Mutating an antibody Fv against a bacterial 8-oxo-dGTP diphosphatase

The binder covered a highly charged surface of this bacterial 8-oxo-dGTP diphosphatase, made up of a helix rich in glutamate and arginine and the strands and loops around it. All structures and outcomes described here are model predictions, and experiments might show different effects on binding.

The target sequence was: MSENRLDFIPLLRSDTLQVVACVIERDGEFLITKRLKTSHLGHCWEFPGGKLEAGESLATCAIRECREEIAVEVKPLRLLQEVFHAYPEKNVQLYFVLCELVSGTPQAVECADWRWVQPAQLSHYEFPEADKGIIESLRRTL

The starting Fv was: VH: EVQLVESGGGLVQPGGSLRLSCAASGFDISSYALHWVRKAPGKGLEWVARIRQSKDVQRYADSVKGRFTISADTSKNTAYLQMNSLRAEDTAVYYCSRYDYTENYIREYWGQGTLVTVSS VL: DIQMTQSPSSLSASVGDRVTITCRASQDIGNFLAWYQEKPGKAPKLLIYSADNLASGVPSRFSGSRSGTDFTLTISSLQPEDFATYYCQQQYGKIYTFGQGTKVEIK

Predicted complex (target, then binder):
């Protein structure tokens, strides 16, 4: 995929959330976080990330969200996948961004739990429907 | 331009309550972590609380946990610090702040502070 | 809880002096360490973020460094406007923690 996509700044729209999900890799494992019970999809696991703000690129959002949610510094490498998912309340446009861990040990700052997971074991965790495509892709690139 | 304005400080008796406000302009407060930091007379800086409304996250220093509640009203673009069971050691200037870490620029935004005095 | 042990608690220096202030974290916090300058009646001012990066608009005489859990703020040539109290703050995890501060006074 093109690295120029990391500088992409999505237009914010009232009917669609723009969200970055960070696929953080270290030593062949991926970092996943567990949602807080009070969130919409509580108890599910997901990739660290969050809503883009006005004027943010995918890269800037990835760096900010990883620092705020799990206290790690990452280097965004490339866009892996874009997924549009319609929810009854609001549509979501997801951007899955591959990231390299630069520094920090994960802390559950804005999540309930975290784990480093081997690709083959990703299927053992419950993920939202919107994440199932990227999960299958990561499991197959062994 | 990003601005933060604190209000609601004043004189209160021990055991009393106050609600501080942090009115924000130039950004949507729901999307950023906002912090309260205080400076007591003759003492150092103390971090008090943070909120990330979009993630439904609130965190507190041990010294205020159970007594203070941080919240936000996104329709008014304002964060609040509800302070209950106030003690003399809560006397301080209270600052609201936003940390802005981006790839190319680092900026912080601070309000002017609001004084809380807890005294009989 | 992550404790930040800051030293010295105060120092006296002359304009032009090189000033060094240290903080030690009670555990590994990576680079998640900031340095602040505080003057009476003013909000704290960020000097250094992520241990060794100069914040926007801060003079280049300020610098930060890290060795393991030891962090250092250096002012290479003290200026009259630098007489203030300096704090480190760890920004690693749920609760942020300030050091107790270092007051820099004119000699």
């Amino acid at each position: 995929m093109s690295e120029n996509r990391l500088d992409f700044i999505p237009l914010l729209r009232s009917d669609t959330l723009q969200v970055v999900a960070c696929v953080i890799e270290r030593d062949g494992e991926f970092l996943i976080t567990k949602r807080l019970k009070t969130s919409h999809l509580g108890h599910c696991w997901e990739f660290p990330g969050g809503k883009l703000e006005a004027g943010e690129s995918l890269a800037t959002c990835a760096i900010r969200e990883c620092r705020e949610e799990i206290a790690v510094e990452v280097k965004p490498l490339r866009l892996l996948q874009e997924v549009f998912h319609a929810y009854p309340e609001k549509n979501v446009q997801l951007y899955f961004v591959l990231c390299e861990l630069v520094s920090g040990t994960p802390q559950a700052v804005e999540c309930a739990d975290w784990r480093w997971v081997q690709p083959a074991q990703l299927s053992h965790y419950e993920f939202p429907e919107a994440d199932k495509g990227i999960i299958e892709s990561l499991r197959r690139t062994l | 331009e990003v601005q933060l304005v604190e209000s609601g400080g004043g004189l209160v008796q021990p055991g009393g309550s106050l609600r501080l406000s942090c009115a924000a302009s130039g950004f949507d407060i729901s999307s950023y972590a906002l912090h309260w930091v205080r400076k007591a007379p003759g003492k150092g800086l103390e971090w008090v609380a943070r909120i990330r409304q979009s993630k439904d996250v609130q965190r507190y220093a041990d010294s205020v946990k159970g007594r203070f509640t941080i919240s936000a009203d996104t329709s008014k673009n304002t964060a609040y610090l509800q302070m209950n069971s106030l003690r003399a050691e809560d006397t301080a200037v209270y600052y609201c702040s936003r940390y802005d870490y981006t790839e190319n620029y680092i900026r912080e935004y601070w309000g002017q502070g609001t004084l809380v005095t807890v005294s009989s | 809880d992550i404790q930040m042990t800051q030293s010295p608690s105060s120092l006296s220096a002359s304009v032009g002096d090189r000033v060094t202030i240290t903080c030690r974290a009670s555990q590994d916090i990576g680079n998640f360490l900031a340095w602040y300058q505080e003057k009476p009646g003013k909000a704290p001012k960020l000097l250094i973020y992520s241990a060794d990066n100069l914040a926007s608009g801060v003079p280049s005489r300020f610098s930060g460094s890290r060795s393991g859990t030891d962090f250092t703020l250096t002012i290479s040539s003290l200026q009259p406007e630098d007489f203030a109290t300096y704090y480190c703050q760890q920004q690693y995890g749920k609760i942020y923690t300030f050091g107790q501060g270092t007051k820099v006074e004119i000699k």

Residues are numbered sequentially along each chain, with no antibody numbering scheme. Binder residues carry a VH or VL label, and those without one belong to the target.

In the starting complex, VH Arg50, VH Arg52 and VH Lys55 of CDR-H2 formed salt bridges with an acidic cluster of Glu65, Glu68, Glu69 and Glu110. CDR-H1 rested on Glu53, CDR-H3 lay along the helix, and VL reached Arg67 and the loops around Ala71 and Thr105. Each step was compared with the parent sequence, meaning the best design up to that point.

The first step, VL Gly30 to Ser, ranked better. The glycine had made no stable contact, whereas the serine hydrogen bonded to the backbone of Gly104. A small hydroxyl group suits an exposed loop backbone, and this bond probably helped, although a hydrogen bond from VH Asp56 to Thr38 was lost elsewhere. The serine joined the parent sequence.

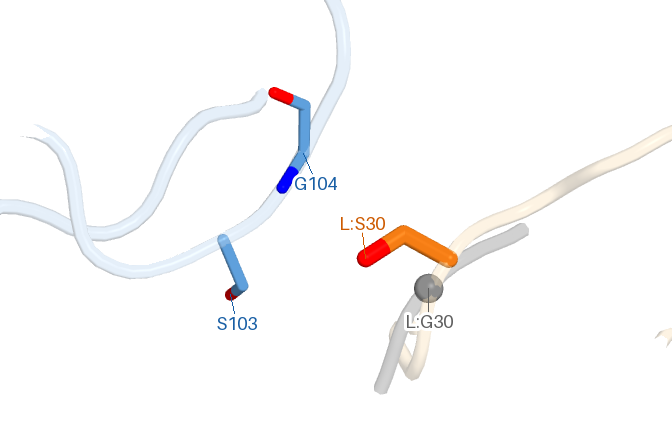
VL Gly30 to Ser beside target Ser103 and Gly104, with the old side chain in gray, the new one in orange and target residues in blue. Throughout, dashed lines are the polar contacts of just the one model drawn; the text counts only contacts that most of the models share.

VH Val57 to Ile was expected to reduce affinity sharply. Both side chains packed against Glu110, so the contacts did not explain the size of the effect. There may have been little room for an extra carbon beside the CDR-H2 salt bridges. Valine stayed.

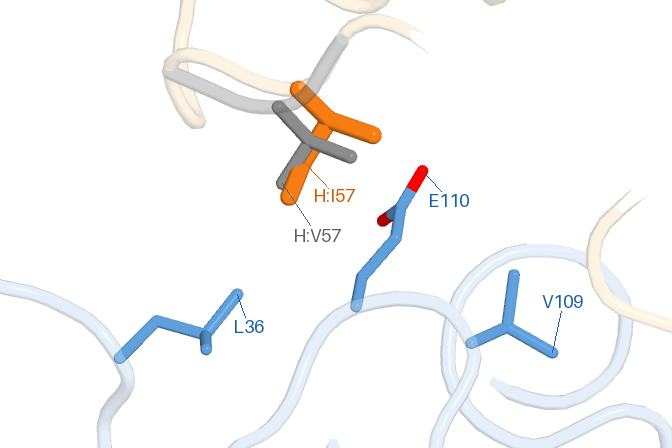
VH Val57 to Ile, with target Leu36, Val109 and Glu110.

The next step combined VH Ser30 to Lys, VH Tyr32 to Ala and VH Tyr101 to Lys, and ranked about level with the parent sequence. VH Lys30 replaced a hydrogen bond to Lys51 with a close approach of like charges. VH Ala32 gave up the tyrosine's packing on Arg64 and only grazed Glu53, while VH Lys101 kept Arg67 but lost Arg64 and Glu68. A new salt bridge from VH Arg98 to Glu53 may have offset these losses. None of the mutations was kept, but the result suggested that neither aromatic ring was indispensable.

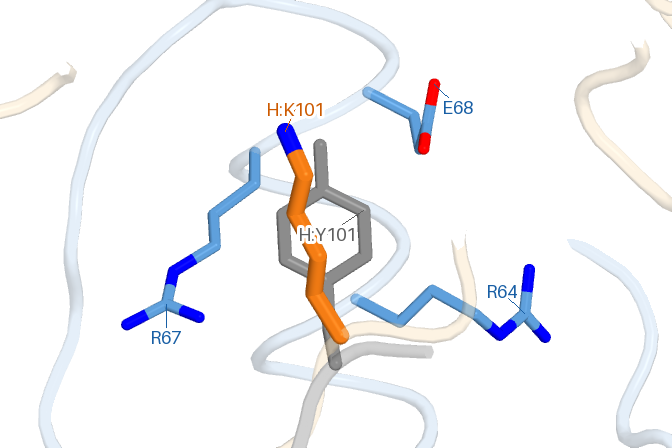
VH Tyr101 to Lys, with target Arg64, Arg67 and Glu68.

With VH Asp28 to Asn, VH Arg52 to Lys and VL Tyr92 to Gln together, the Fv was far more likely to bind, by the model. The aspartate had placed a negative charge near Glu53, and the neutral asparagine packed against that residue instead. VH Lys52 kept the arginine's salt bridges to Glu65 and Glu110 and turned its packing on Glu68 into a salt bridge, though it still lay near the positive Arg64. VL Gln92 gave up the tyrosine's packing on Ala71 and Gln107, kept the hydrogen bond to the Thr105 backbone and added one to the Ala71 backbone. Nearby, VH Ala33 settled against Glu68 and bonded to it through its backbone. This step alone could not apportion the credit, and all three mutations were carried forward.

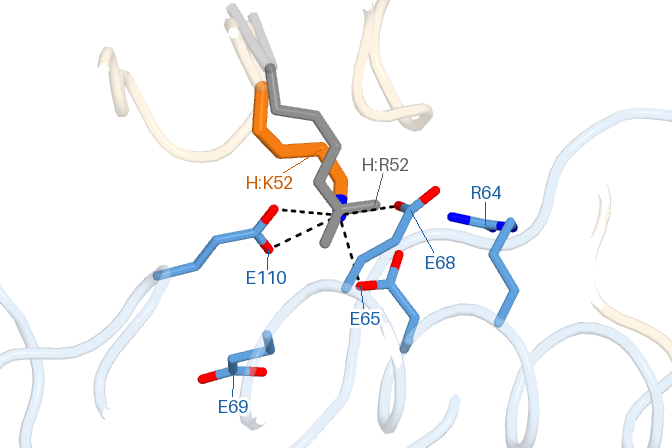
VH Arg52 to Lys, with target Arg64, Glu65, Glu68, Glu69 and Glu110.

VH Tyr101 to Leu, VH Thr102 to Val and VL Ser50 to Arg, made together, ranked far worse. In the parent sequence, VH Tyr101 had lain across Arg64, Arg67 and Glu68, VH Thr102 had just brushed Ile63, and VL Ser50 had hydrogen bonded to Arg67. The mutant could not be placed reliably on the target, so its contacts were unknown. An arginine facing Arg67 could have been repulsive, but no single mutation could be blamed, and all were dropped.

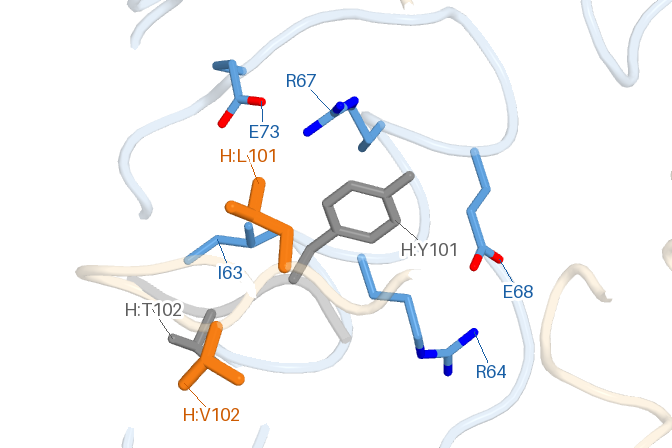
VH Tyr101 to Leu and VH Thr102 to Val, with target Ile63, Arg64, Arg67, Glu68 and Glu73.

Changing VL Gln92 back to Tyr was computed to be unfavorable. The tyrosine kept the bond to the Thr105 backbone and both packed on and bonded to Gln107, but it lost the bond to the Ala71 backbone. VH Arg59 and VL Lys94 also let go of Ala108. This reversion isolated one of the earlier mutations and showed that the model preferred glutamine here, perhaps because a flexible amide could link the two stretches of backbone. Glutamine was retained.

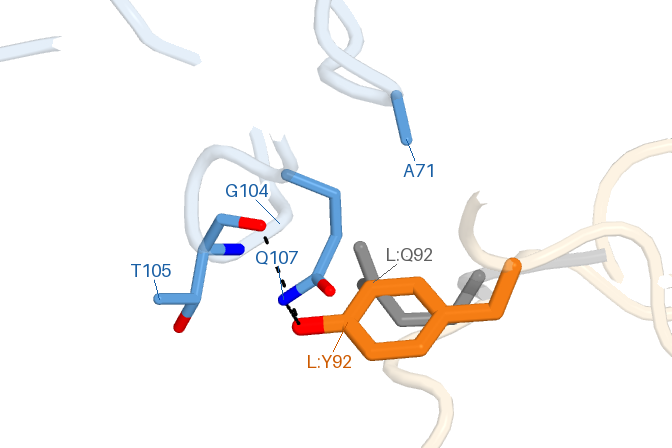
VL Gln92 to Tyr, with target Ala71, Gly104, Thr105 and Gln107.

VH Ser31 to Asp ranked worse. The serine had packed against Lys51 and Glu53 and hydrogen bonded to Glu53, with its backbone bonding to Glu53 and Arg64. With aspartate the binder shifted on the target, leaving this residue only marginal contact with Leu12, Lys51 and Glu53, and VH Ala33 lost its bond to Glu68. Repulsion between the new carboxylate and Glu53 was a likely cause. The parent sequence was unchanged.

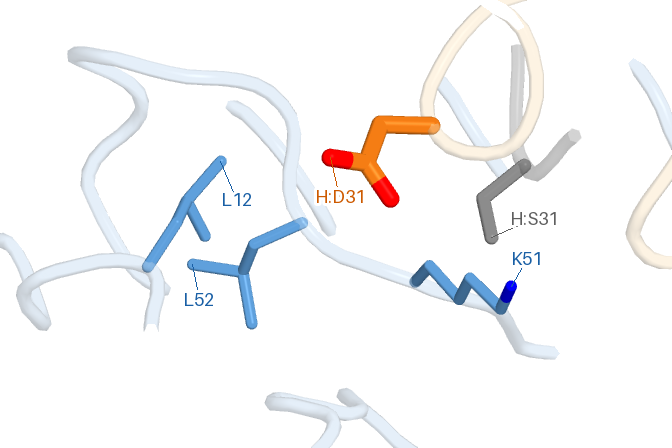
VH Ser31 to Asp, with the old binder laid onto the new pose and target Leu12, Lys51 and Leu52 drawn.

For VH Ala33 to Asn, the model expected reduced affinity. The asparagine found a hydrogen bond to Glu110, but the alanine's packing and backbone bond to Glu68 both disappeared, as did the bond from VL Gln92 to Ala71. The new polar contact apparently did not repay the loss of the close fit, and the mutation was discarded.

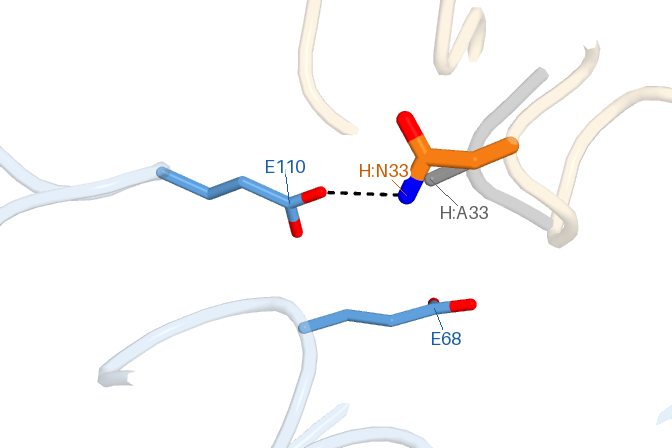
VH Ala33 to Asn, with target Glu68 and Glu110.

VH Ala33 to Lys was computed to be strongly unfavorable. The lysine packed against Glu68 and formed a salt bridge with it, as one would expect beside an acidic cluster. However, the backbone bond to Glu68 was gone, and VH Asn28 and VH Ser31 lost contacts with Glu53. New CDR-H3 contacts with Thr60 and Ile63 did not rescue it, so alanine remained.

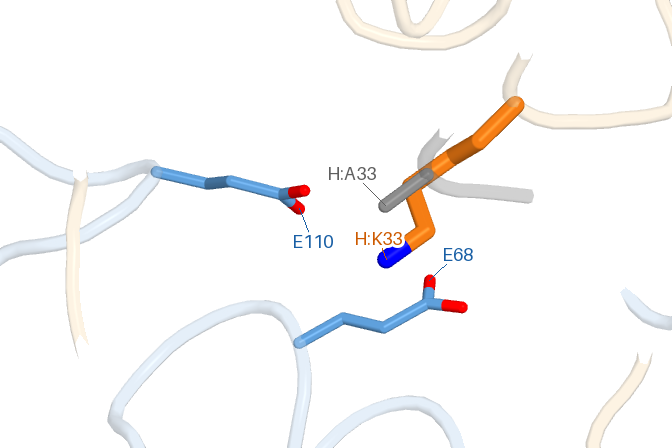
VH Ala33 to Lys, with target Glu68 and Glu110.

VH Ala33 to Arg ranked far worse as well and was not kept. The arginine packed on Glu68 and formed a salt bridge with Glu110, but the same backbone bond and the same Glu53 contacts were lost. Every larger residue tried here had broken the backbone bond to Glu68, suggesting that a small side chain let CDR-H1 sit close to the target and that this mattered more than a complementary charge.

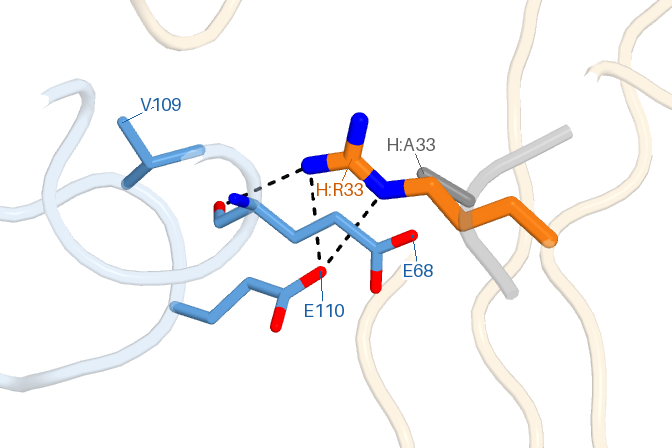
VH Ala33 to Arg, with target Glu68, Val109 and Glu110.

VH Tyr99 to His left the predicted affinity essentially unchanged. The tyrosine had only skimmed Glu68, and the histidine made no lasting contact, consistent with a position that contributed little directly. Elsewhere, VH Glu103 gained packing on Ala59 and VL Gln92 lost its bond to Ala71. The parent sequence kept its tyrosine.

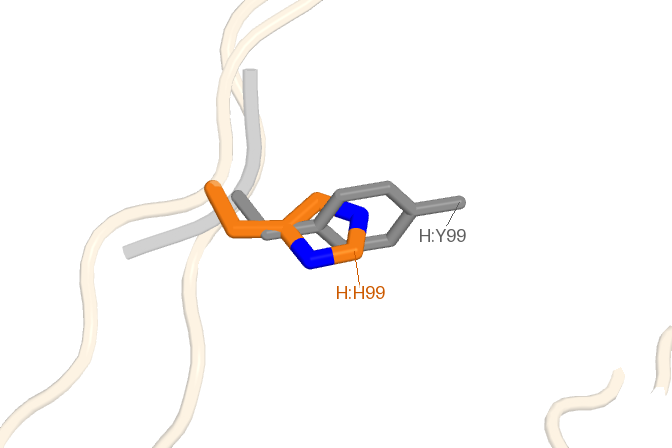
VH Tyr99 to His, with no target residue close enough to be drawn.

VH Ser31 to Thr was expected to enhance affinity. Threonine preserved the packing on Lys51 and Glu53, the side-chain hydrogen bond to Glu53 and the backbone bond to Arg64. The serine's backbone bond to Glu53 disappeared, while VH Asn28 exchanged its packing on Glu53 for such a bond. These similar contacts gave no clear reason for the gain, though the added methyl group may have steadied the loop while keeping a neutral hydroxyl against the glutamate. Threonine entered the parent sequence.

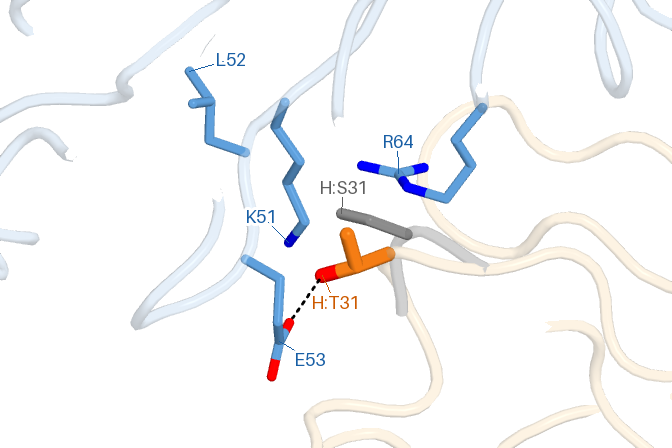
VH Ser31 to Thr, with target Lys51, Leu52, Glu53 and Arg64.

The combination of VH Thr31 to Gln, VH Tyr32 to Glu and VH Asp56 to Gln made binding much less likely, by the model. VH Gln31 held on to Lys51 and Arg64 but lost Glu53. VH Glu32 still packed on Glu53 and Arg64, but brought a negative charge close to Glu53, Glu56 and Glu68. VH Gln56 lost only a faint contact with Thr38. Charge repulsion and the weaker hold on Glu53 were plausible causes, though they could not be separated, and the set was rejected.

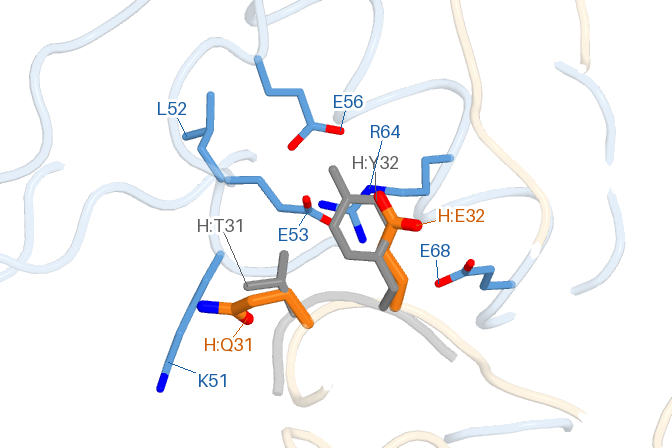
VH Thr31 to Gln and VH Tyr32 to Glu, with target Lys51, Leu52, Glu53, Glu56, Arg64 and Glu68.

VH Tyr101 to Glu ranked far worse. The glutamate formed a salt bridge with Arg67 and packed on it and Ile63, but abandoned Arg64 and Glu68, and the backbone bond from VH Ala33 to Glu68 also went. Since lysine had been tolerated here in combination with other mutations, losing the ring was probably not the whole explanation. A negative charge near Glu68 may have cost more than the salt bridge returned. Tyrosine was kept.

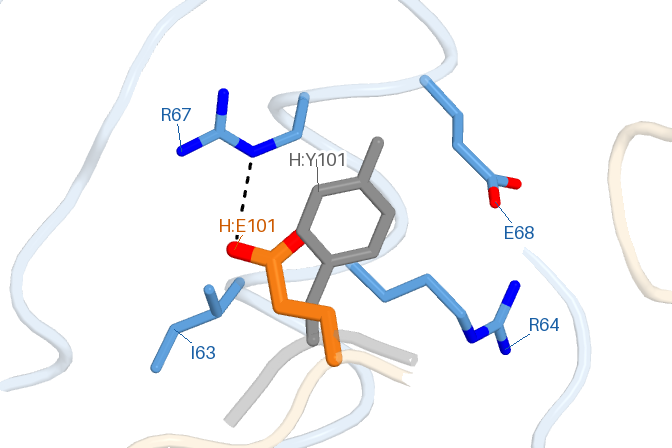
VH Tyr101 to Glu, with target Ile63, Arg64, Arg67 and Glu68.

The best design overall carried VH Asp28 to Asn, VH Ser31 to Thr, VH Arg52 to Lys, VL Gly30 to Ser and VL Tyr92 to Gln. It ranked far better than the starting Fv, and its interface was predicted with confidence.

Its sequence was: VH: EVQLVESGGGLVQPGGSLRLSCAASGFNISTYALHWVRKAPGKGLEWVARIKQSKDVQRYADSVKGRFTISADTSKNTAYLQMNSLRAEDTAVYYCSRYDYTENYIREYWGQGTLVTVSS VL: DIQMTQSPSSLSASVGDRVTITCRASQDISNFLAWYQEKPGKAPKLLIYSADNLASGVPSRFSGSRSGTDFTLTISSLQPEDFATYYCQQQQGKIYTFGQGTKVEIK

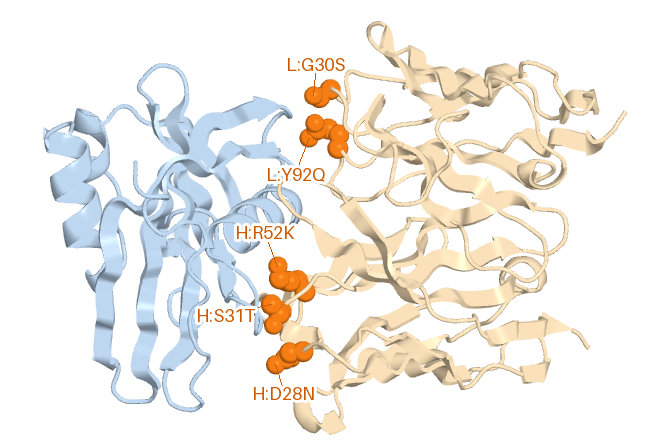
The whole final complex, with the target in pale blue, the binder in pale orange and the side chains that differ from the start as orange spheres.

Against this surface, the predictions favored a positively charged CDR-H2, with VH Arg50, VH Lys52 and VH Lys55 meeting the cluster of Glu65, Glu68, Glu69 and Glu110, and valine rather than isoleucine at VH 57. In CDR-H1 they favored compact, neutral residues: threonine at VH 31 against Glu53, alanine at VH 33 against Glu68, and possibly asparagine at VH 28, which was never tested alone. Tyrosine at VH 101 spanned the helix well, and serine at VL 30 and glutamine at VL 92 supplied hydrogen bonds to exposed target backbone. The predictions argued against acidic residues at VH 31, VH 101 and probably VH 32, and against larger side chains at VH 33. Even on so charged a target, a new salt bridge was not computed to be favorable when it came at the expense of the close fit around Glu53 and Glu68.